Q: The target is an HPt domain-containing protein from an unclassified Magnetospirillum, possibly just one domain of it: MNTKPQPDPGVRIDALLTAQSGRFREYASEAVAELEGRLAAYRDARHEARSVMHGPLVGCIRDIAASAALYGSPLAFRIATRLRGVAEDSSIPSQADLDAMGMMLADLHQAIDGGCGAERLEGRYMAAA

The starting design is a 78-residue minibinder: MGEKLERQFAFLREIARLVGAGDEFERLFDRVEDLYDEADDYDDDELERRFVRILRRLERFADRVSDENFERARRALR

Predicted starting complex, target first:
């Protein structure tokens, strides 16, 4: 295909950016589902297994937050940022930390999917001026 | 080059500025602009690979976002 005229470089790169935004919606839903599974497994794990599970858990959260910064809503990004903060703050999250992460993860899933409930989430995460 | 690209990265640019990493951001962003200039040299698959590689590096500036600088950056861009 590189032997034929191609569209303007700006058009090609804008199309790639649009495709990344579309892939974000699909990727983010899968990533949140995977994170829910990782968090559940972390809760069930023995203490020695938790030490090797924490890094990958934080890594997944960081990746979702990074993608949300570019392709997600400000609401989704705000929730992901707070989730990352809790996960990074301690290498050994308390039970309360795990509960908060679970709640924020559910809120993040809702924010990514959009629709009803966005006003409640805006009040919870975006009202602090 | 592209206005869409500028809008897409405006928030992370402001975050980088607020944390003292503005020069680092602009160096990476220049590579995206170079890609605009070089795009005709690449087929679609190669262009995508190069673009995504740079995007993933720029996305890491999101790791520097906090509650405080999120609000400052958001208000600066309204």
């Amino acid at each position: 295909m590189n032997t034929k005229p191609q569209p303007d470089p700006g058009v090609r790169i804008d199309a790639l950016l649009t495709a990344q935004s579309g892939r974000f919606r699909e990727y983010a839903s899968e990533a949140v589902a995977e994170l829910e599974g990782r968090l559940a497994a972390y809760r069930d794990a023995r203490h020695e297994a938790r030490s090797v599970m924490h890094g990958p858990l934080v890594g997944c959260i960081r990746d979702i937050a990074a993608s949300a910064a570019l392709y997600g809503s400000p609401l989704a990004f705000r929730i992901a940022t707070r989730l990352r903060g809790v996960a990074e703050d301690s290498s050994i999250p308390s039970q309360a930390d795990l509960d908060a992460m679970g709640m924020m993860l559910a809120d993040l899933h809702q924010a990514i999917d959009g629709g009803c409930g966005a006003e409640r989430l805006e009040g919870r995460y975006m009202a602090a001026a | 080059m592209g206005e869409k690209l500028e809008r897409q990265f405006a928030f992370l640019r402001e975050i980088a500025r607020l944390v003292g990493a503005g020069d680092e951001f602009e160096r990476l962003f220049d590579r995206v602009e170079d890609l605009y200039d070089e795009a005709d040299d690449y087929d679609d698959d190669e262009l995508e690979r190069r673009f995504v590689r740079i995007l993933r590096r720029l996305e890491r500036f999101a790791d520097r976002v906090s509650d405080e600088n999120f609000e400052r950056a958001r208000r600066a861009l309204r």

Where do they meet?

A: The binder's three helices cover a mostly helical surface. Its nonpolar middle includes target I13, L16, L17, A66, A69, L70 and F77, bordered by charged residues such as R12, D63 and R84. All structures and binding effects here are predicted by computation, not measured in a laboratory.

Q: Start with L47→D + R74→H, both in helix 3. Binder L47 rests against target R12 and L16, and binder R74 against target M126.

A: The pair is predicted to be very harmful, so the start remains the working design. No reliable pose emerges. Putting a charge against target L16 is a plausible cost, though the histidine may contribute.

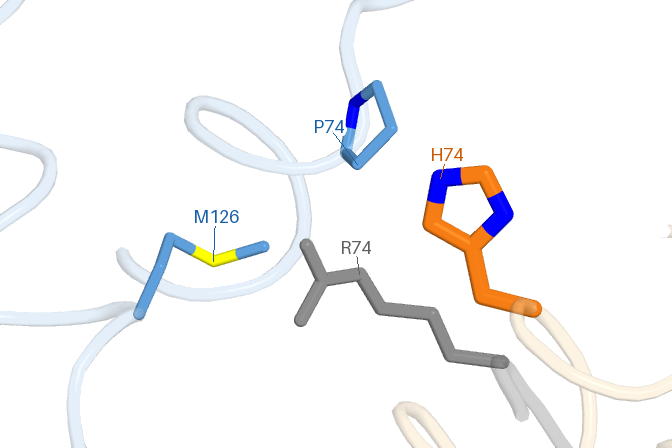
R74→H near target P74 and M126, with the variant overlaid on the earlier pose; the old side chain is gray, the new one orange and target residues blue. Dashes in these pictures mark polar contacts in a single prediction; some don't hold up in repeat predictions, and the text doesn't count them.

Q: What about V52→L + R60→S? In helix 3, V52 grazes target Q20, while R60 forms a salt bridge with target D63 and a hydrogen bond to target R62's backbone.

A: This is computed to be unfavorable. Leucine packs against Q20, but serine holds no lasting contact. The lost polar links probably outweigh the added packing.

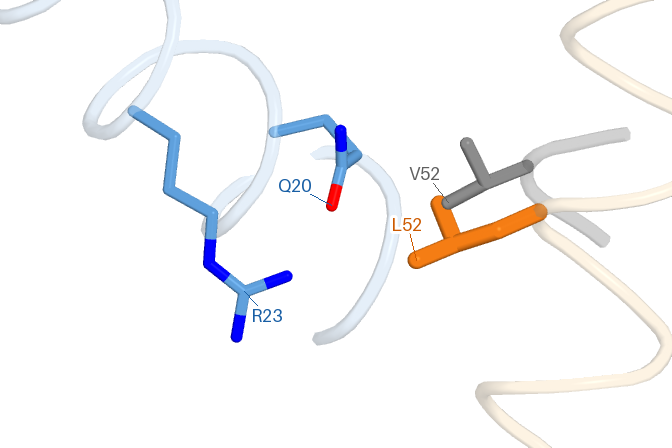
V52→L beside target Q20 and R23.

Q: And L5→F + A39→D? L5, in helix 1, only brushes target L17. A39, in helix 2, sits against target P9 and hydrogen-bonds to target R12 through its backbone.

A: The prediction is strongly harmful, with no dependable pose. Phenylalanine may be too bulky, or aspartate may fit poorly against the proline.

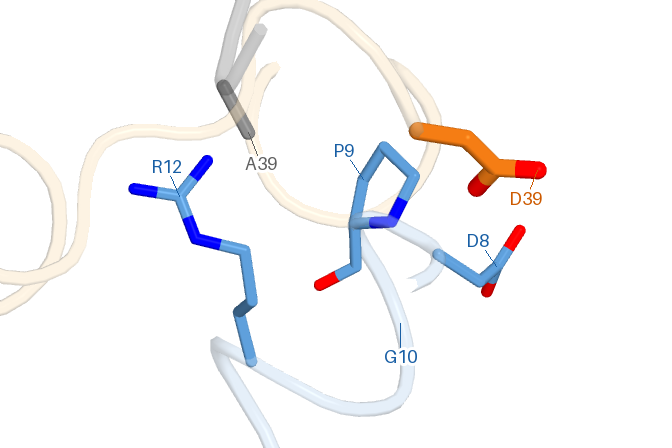
A39→D near target D8, P9, G10 and R12, with the variant overlaid on the earlier pose.

Q: How does D44→R + E71→N fare? These helix 3 acids form salt bridges with target R12 and R78, respectively.

A: It is computed to be highly unfavorable. R44 has no stable partner, and N71 keeps only a hydrogen bond to target R78. Binder D40 picks up R12, but losing both original bridges and placing a positive charge near R12 likely costs more.

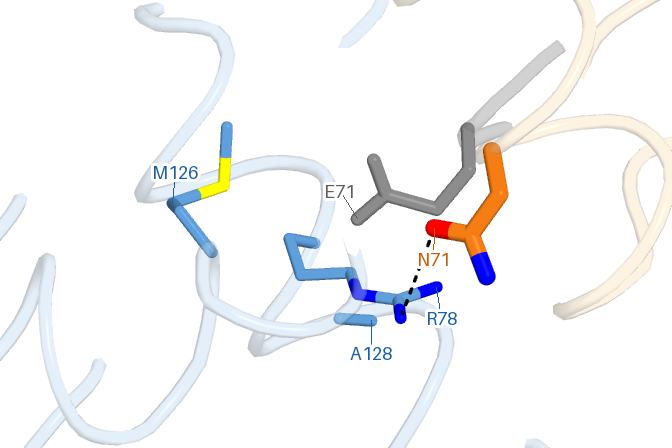
E71→N with target R78, M126 and A128.

Q: Consider A62→R + R74→F. In helix 3, A62 touches target A66 and F77, and its backbone bonds to target R84. R74 lies against target M126.

A: These are predicted to be harmful. The new arginine packs against target A69 and L70 and bonds to their backbones, while phenylalanine touches target P74, E122 and M126. However, binder Q8 and F9 lose target L70, suggesting that the long arginine displaces helix 1.

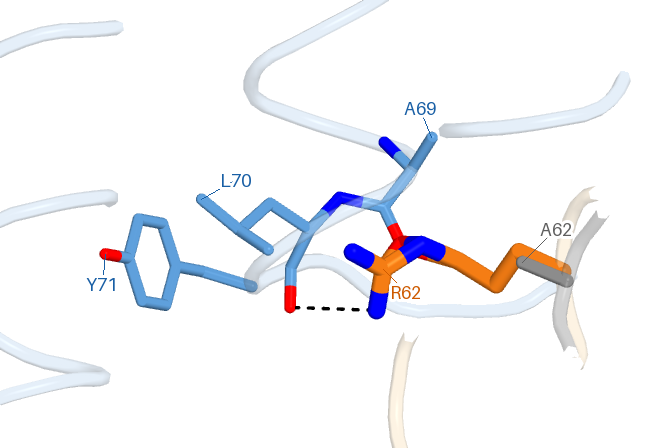
A62→R near target A69, L70 and Y71, with the old binder overlaid on the new pose.

Q: What of Y42→L + V52→T? Y42, in a loop, makes a backbone hydrogen bond to target R12, and V52 skims target Q20.

A: The computed effect is unfavorable. L42 keeps the backbone bond and T52 hydrogen-bonds to Q20. Elsewhere, binder L12 loses target L70 and binder A62 loses target R84, while other packing appears. The contacts give no clear cause.

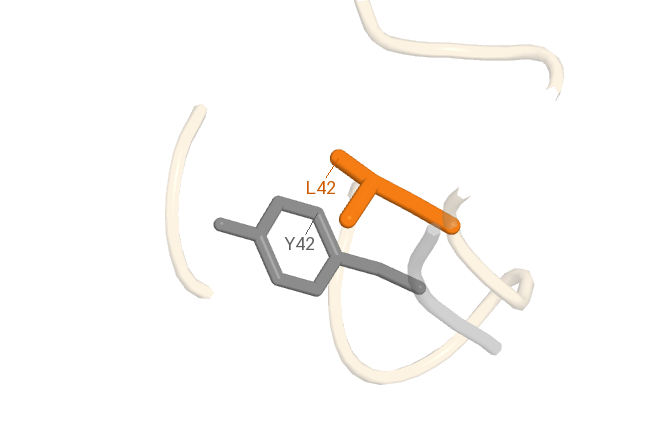
Y42→L, with no target residue close enough to draw.

Q: Take Q8→I + R74→I. Q8, in helix 1, lies against target L17 and hydrogen-bonds to target L70's backbone. R74 contacts target M126.

A: This variant is predicted to be harmful. I8 retains L17 but cannot make the side-chain bond, and I74 has no steady contact. Binder F9 and L12 also lose L70, so helix 1 may sit less well.

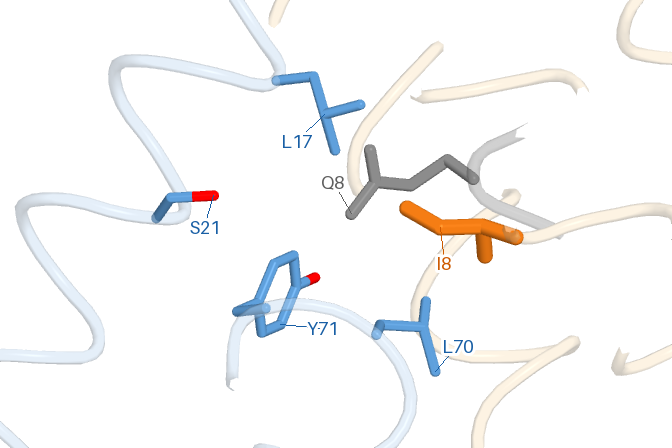
Q8→I among target L17, S21, L70 and Y71.

Q: And E59→F + A62→F? In helix 3, E59 packs against target A66 and L70, and A62 against target A66 and F77.

A: Together they are computed to be severely unfavorable, and no trustworthy pose results. Two rings probably overcrowd a place where the helices already lie close.

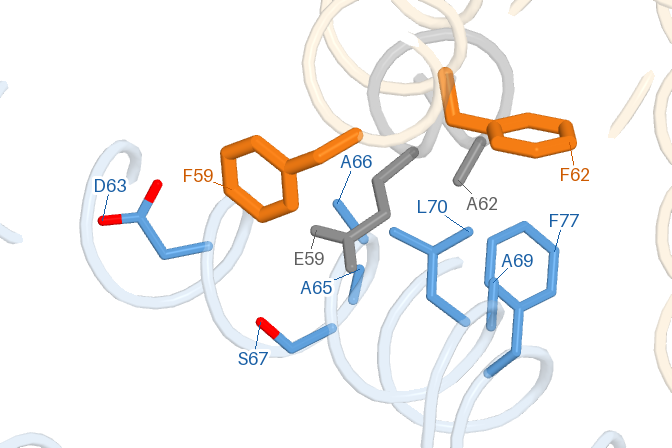
E59→F + A62→F facing target A66, A69, L70 and F77.

Q: What happens with A62→Y + F70→W? A62 sits by target A66 and F77, and F70, further along helix 3, touches target F77, R78 and M126.

A: A harmful effect is predicted. The pose shifts, with tyrosine on target A66, A69 and F77, and tryptophan on target R84 and G85. Binder L12 and V65 lose their packing on target L70 and F77, respectively, perhaps because the larger rings push them away.

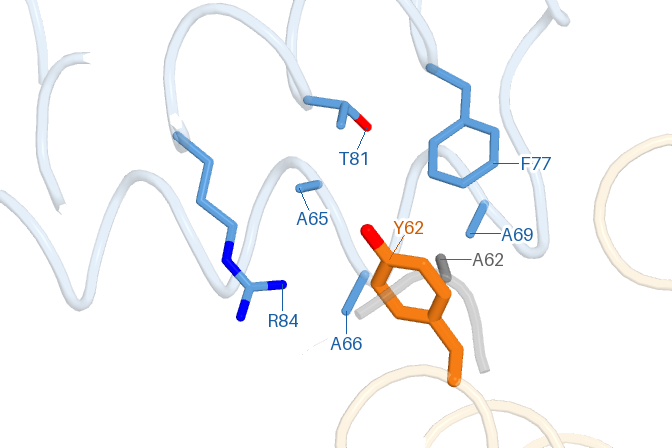
A62→Y near target A66, A69, F77 and R84.

Q: Next is Y42→L + E68→R. Y42 has its backbone bond to target R12, and E68, in helix 3, has no regular partner on the target.

A: This is predicted to be very helpful, and it becomes the working design. L42 keeps the bond, and R68 also lacks a steady contact. The pose shifts: binder L5, Q8 and F11 gain target L17, Y71 and A69, respectively, while binder A62 and V65 leave target F77.

The benefit seems indirect, perhaps a reseating of the helices. Y42→L also appeared in an unfavorable pair, which hints at a role for R68, but neither is tested alone.

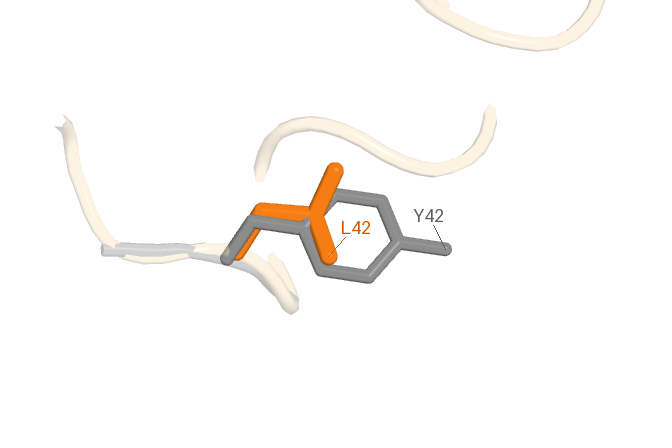
Y42→L, with the old binder overlaid on the new pose and no target residue close enough to draw.

Q: From there, what about E59→N + D67→N? In helix 3, E59 now touches target L70, and D67 forms salt bridges with target R62 and R84.

A: The pair is predicted to be harmless, with no real gain, and is not kept. N59 still touches L70, and N67 hydrogen-bonds to R84. Binder D63 takes over the bridge to target R62, which may compensate.

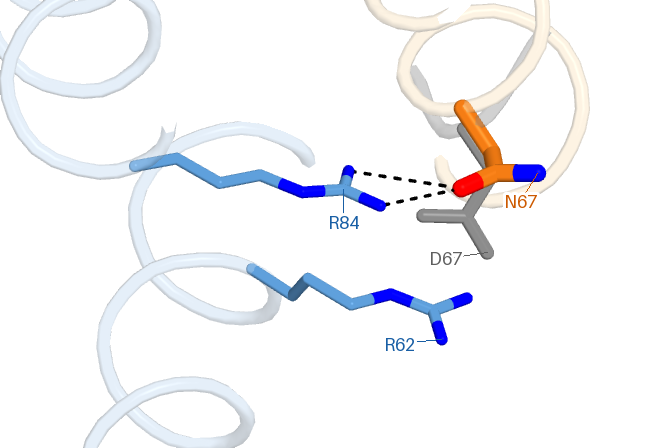
D67→N beside target R62 and R84.

Q: How about L5→V + Q8→T in helix 1? Both touch target L17, and Q8 also contacts target Y71 and bonds to target L70's backbone.

A: The result is computed to be favorable, and both join the working design. V5 keeps L17 and adds a backbone hydrogen bond to target D14. T8 keeps L17 and Y71, though the bond to L70 goes. Binder K4 gains packing on target T18, so shorter side chains may let the helix settle closer.

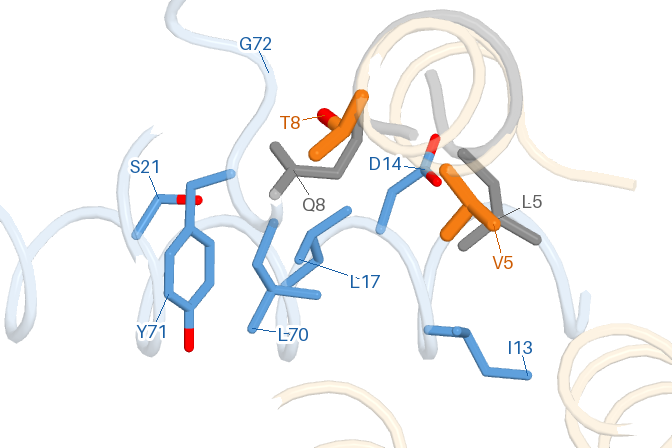
L5→V + Q8→T near target D14, L17, L70 and Y71.

Q: And L58→I + S66→L in helix 3? L58 makes only glancing contact with target L70, and S66 sits against target A66.

A: They are predicted to be markedly harmful. I58 packs against L70, and L66 reaches target F77 as well as A66. But binder N69 loses F77, and binder F70 and R74 lose target E88. Leucine may wedge the end of the helix away.

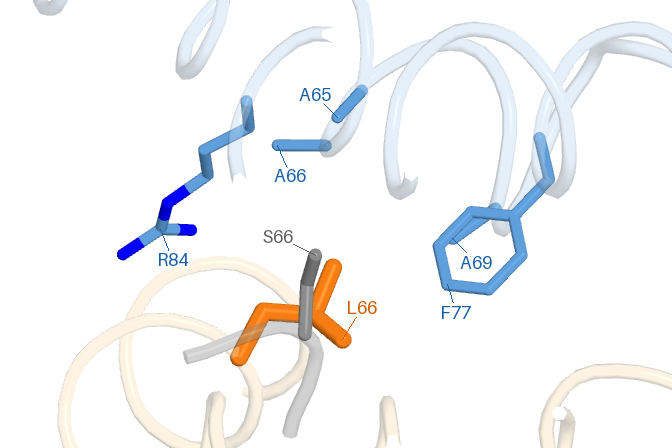
S66→L near target A66, A69, F77 and R84.

Q: What does V5→N + T8→L do? V5 touches target L17 and bonds to target D14 through its backbone. T8 lies against target L17 and Y71.

A: It is computed to be unfavorable. Both keep their packing partners, but the D14 bond disappears and binder K4 loses target L17 and T18. As with isoleucine earlier, a larger nonpolar residue at position 8 may unsettle the start of the helix.

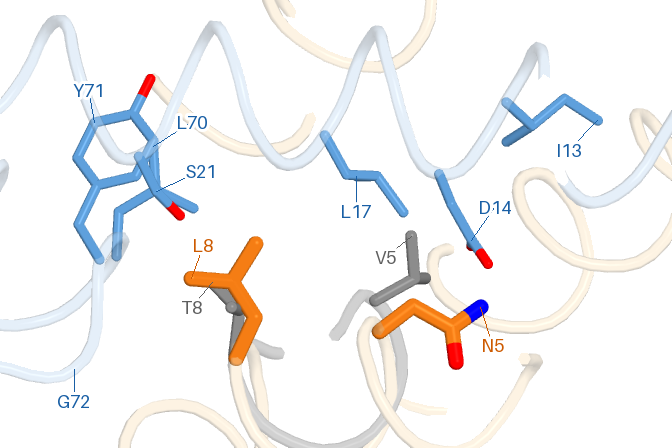
V5→N + T8→L near target D14, L17, L70 and Y71.

Q: Consider V5→A + D40→S. V5 has those same contacts, while D40, in helix 2, only grazes target Q6, P9 and R12.

A: The computed effect is neutral, and the working design stays. A5 hardly reaches target L17 and S40 has no steady contact. New hydrogen bonds, from binder K4 to target T18 and binder Y36 to target D14, may offset the losses.

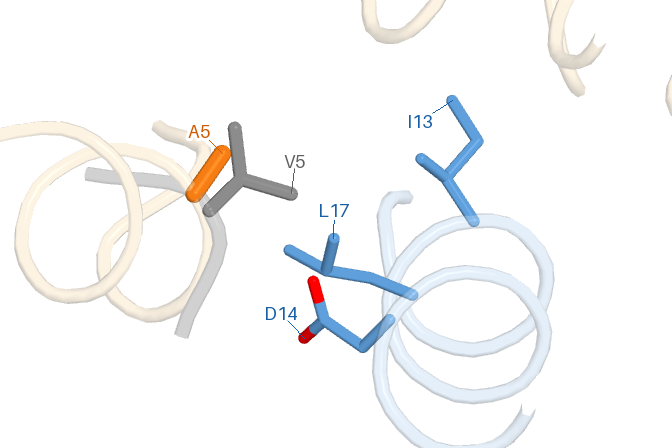
V5→A beside target I13, D14 and L17.

Q: What about L47→E + V52→Y? L47 packs against target R12, I13 and L16, and V52 just reaches target Q20.

A: The variant is predicted to be very harmful. The binder adopts a different pose, with Y52 on target R12 and E47 without a lasting contact. Both acids tried at position 47 accompany large losses, suggesting that this patch needs a nonpolar partner.

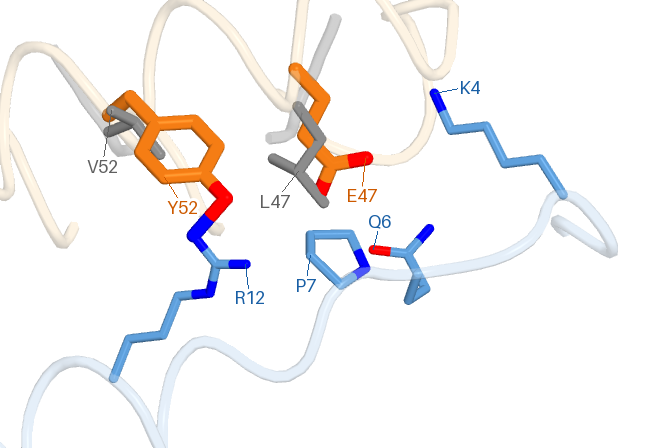
L47→E + V52→Y near target K4, Q6, P7 and R12, with the old binder overlaid on the new pose.

Q: And Y36→G + E71→D? Y36, in helix 2, covers target P9, G10 and I13. E71 lies near the like charge of target E88.

A: This is predicted to be harmless, but brings no gain and is not carried forward. Glycine scarcely touches P9 and I13, and D71 has no stable contact. The ring may be dispensable, or its loss may be balanced by reduced repulsion and by binder V5 reaching I13.

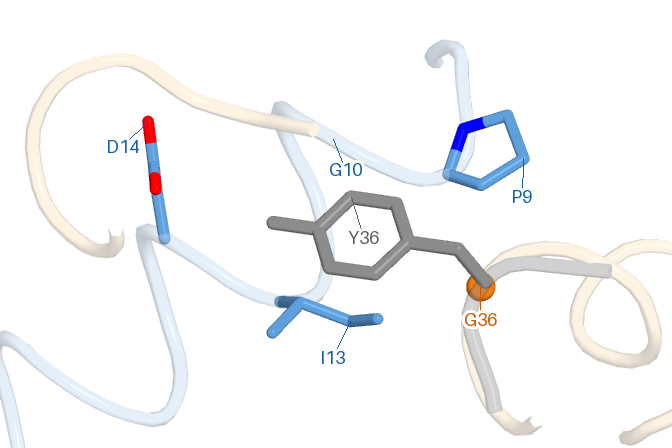
Y36→G beside target P9, G10, I13 and D14.

Q: How does L55→W + A62→I fare? In helix 3, L55 touches target Q20 and L70, while A62 now only brushes target A66 and L70.

A: It is computed to be strongly unfavorable. Tryptophan packs against target L17, Q20, L70 and Y71, hydrogen-bonding to Q20 and Y71, and isoleucine contacts target A66, A69 and L70. Yet binder F9 and L12 both lose L70. The added bulk seems to crowd out helix 1.

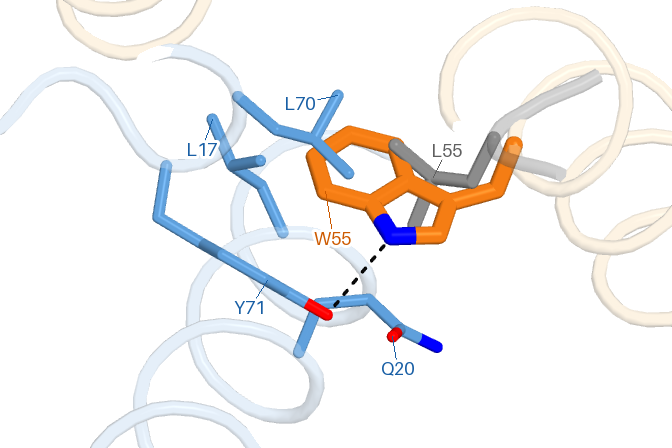
L55→W among target L17, Q20, L70 and Y71.

Q: Which design comes out best overall?

A: The one carrying L5→V + Q8→T + Y42→L + E68→R, which is predicted to bind far better than the start: MGEKVERTFAFLREIARLVGAGDEFERLFDRVEDLYDEADDLDDDELERRFVRILRRLERFADRVSDRNFERARRALR

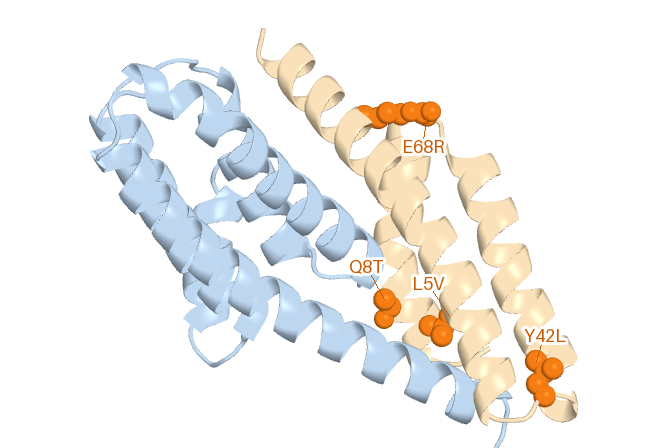
The final complex, with the target pale blue, the binder pale orange and side chains that differ from the start as orange spheres.

Q: So what does this target want from a binder?

A: The predictions favor a nonpolar center with polar links at its edges. Binder F9, F11 and L12 cover target A69, L70 and F77, while binder L47 and F51 cover target I13, L16 and L17, and binder L55 adds to the packing on target L70. Compact residues suit positions 5 and 8, such as valine and threonine against target L17.

At the edges, the favored design pairs binder D44 with target R12, binder D67 with target R62 and R84, and binder R74 with target E88, although asparagine appears tolerated at 67. It also has leucine at 42 and arginine at 68, whose contribution seems indirect.

The predictions argue against acids at 47, a positive charge at 44, larger nonpolar residues at 8, and added bulk at 55, 62 or 66, especially where it draws helix 1 off target L70. Every substitution came paired with another, so these preferences for single positions remain inferences.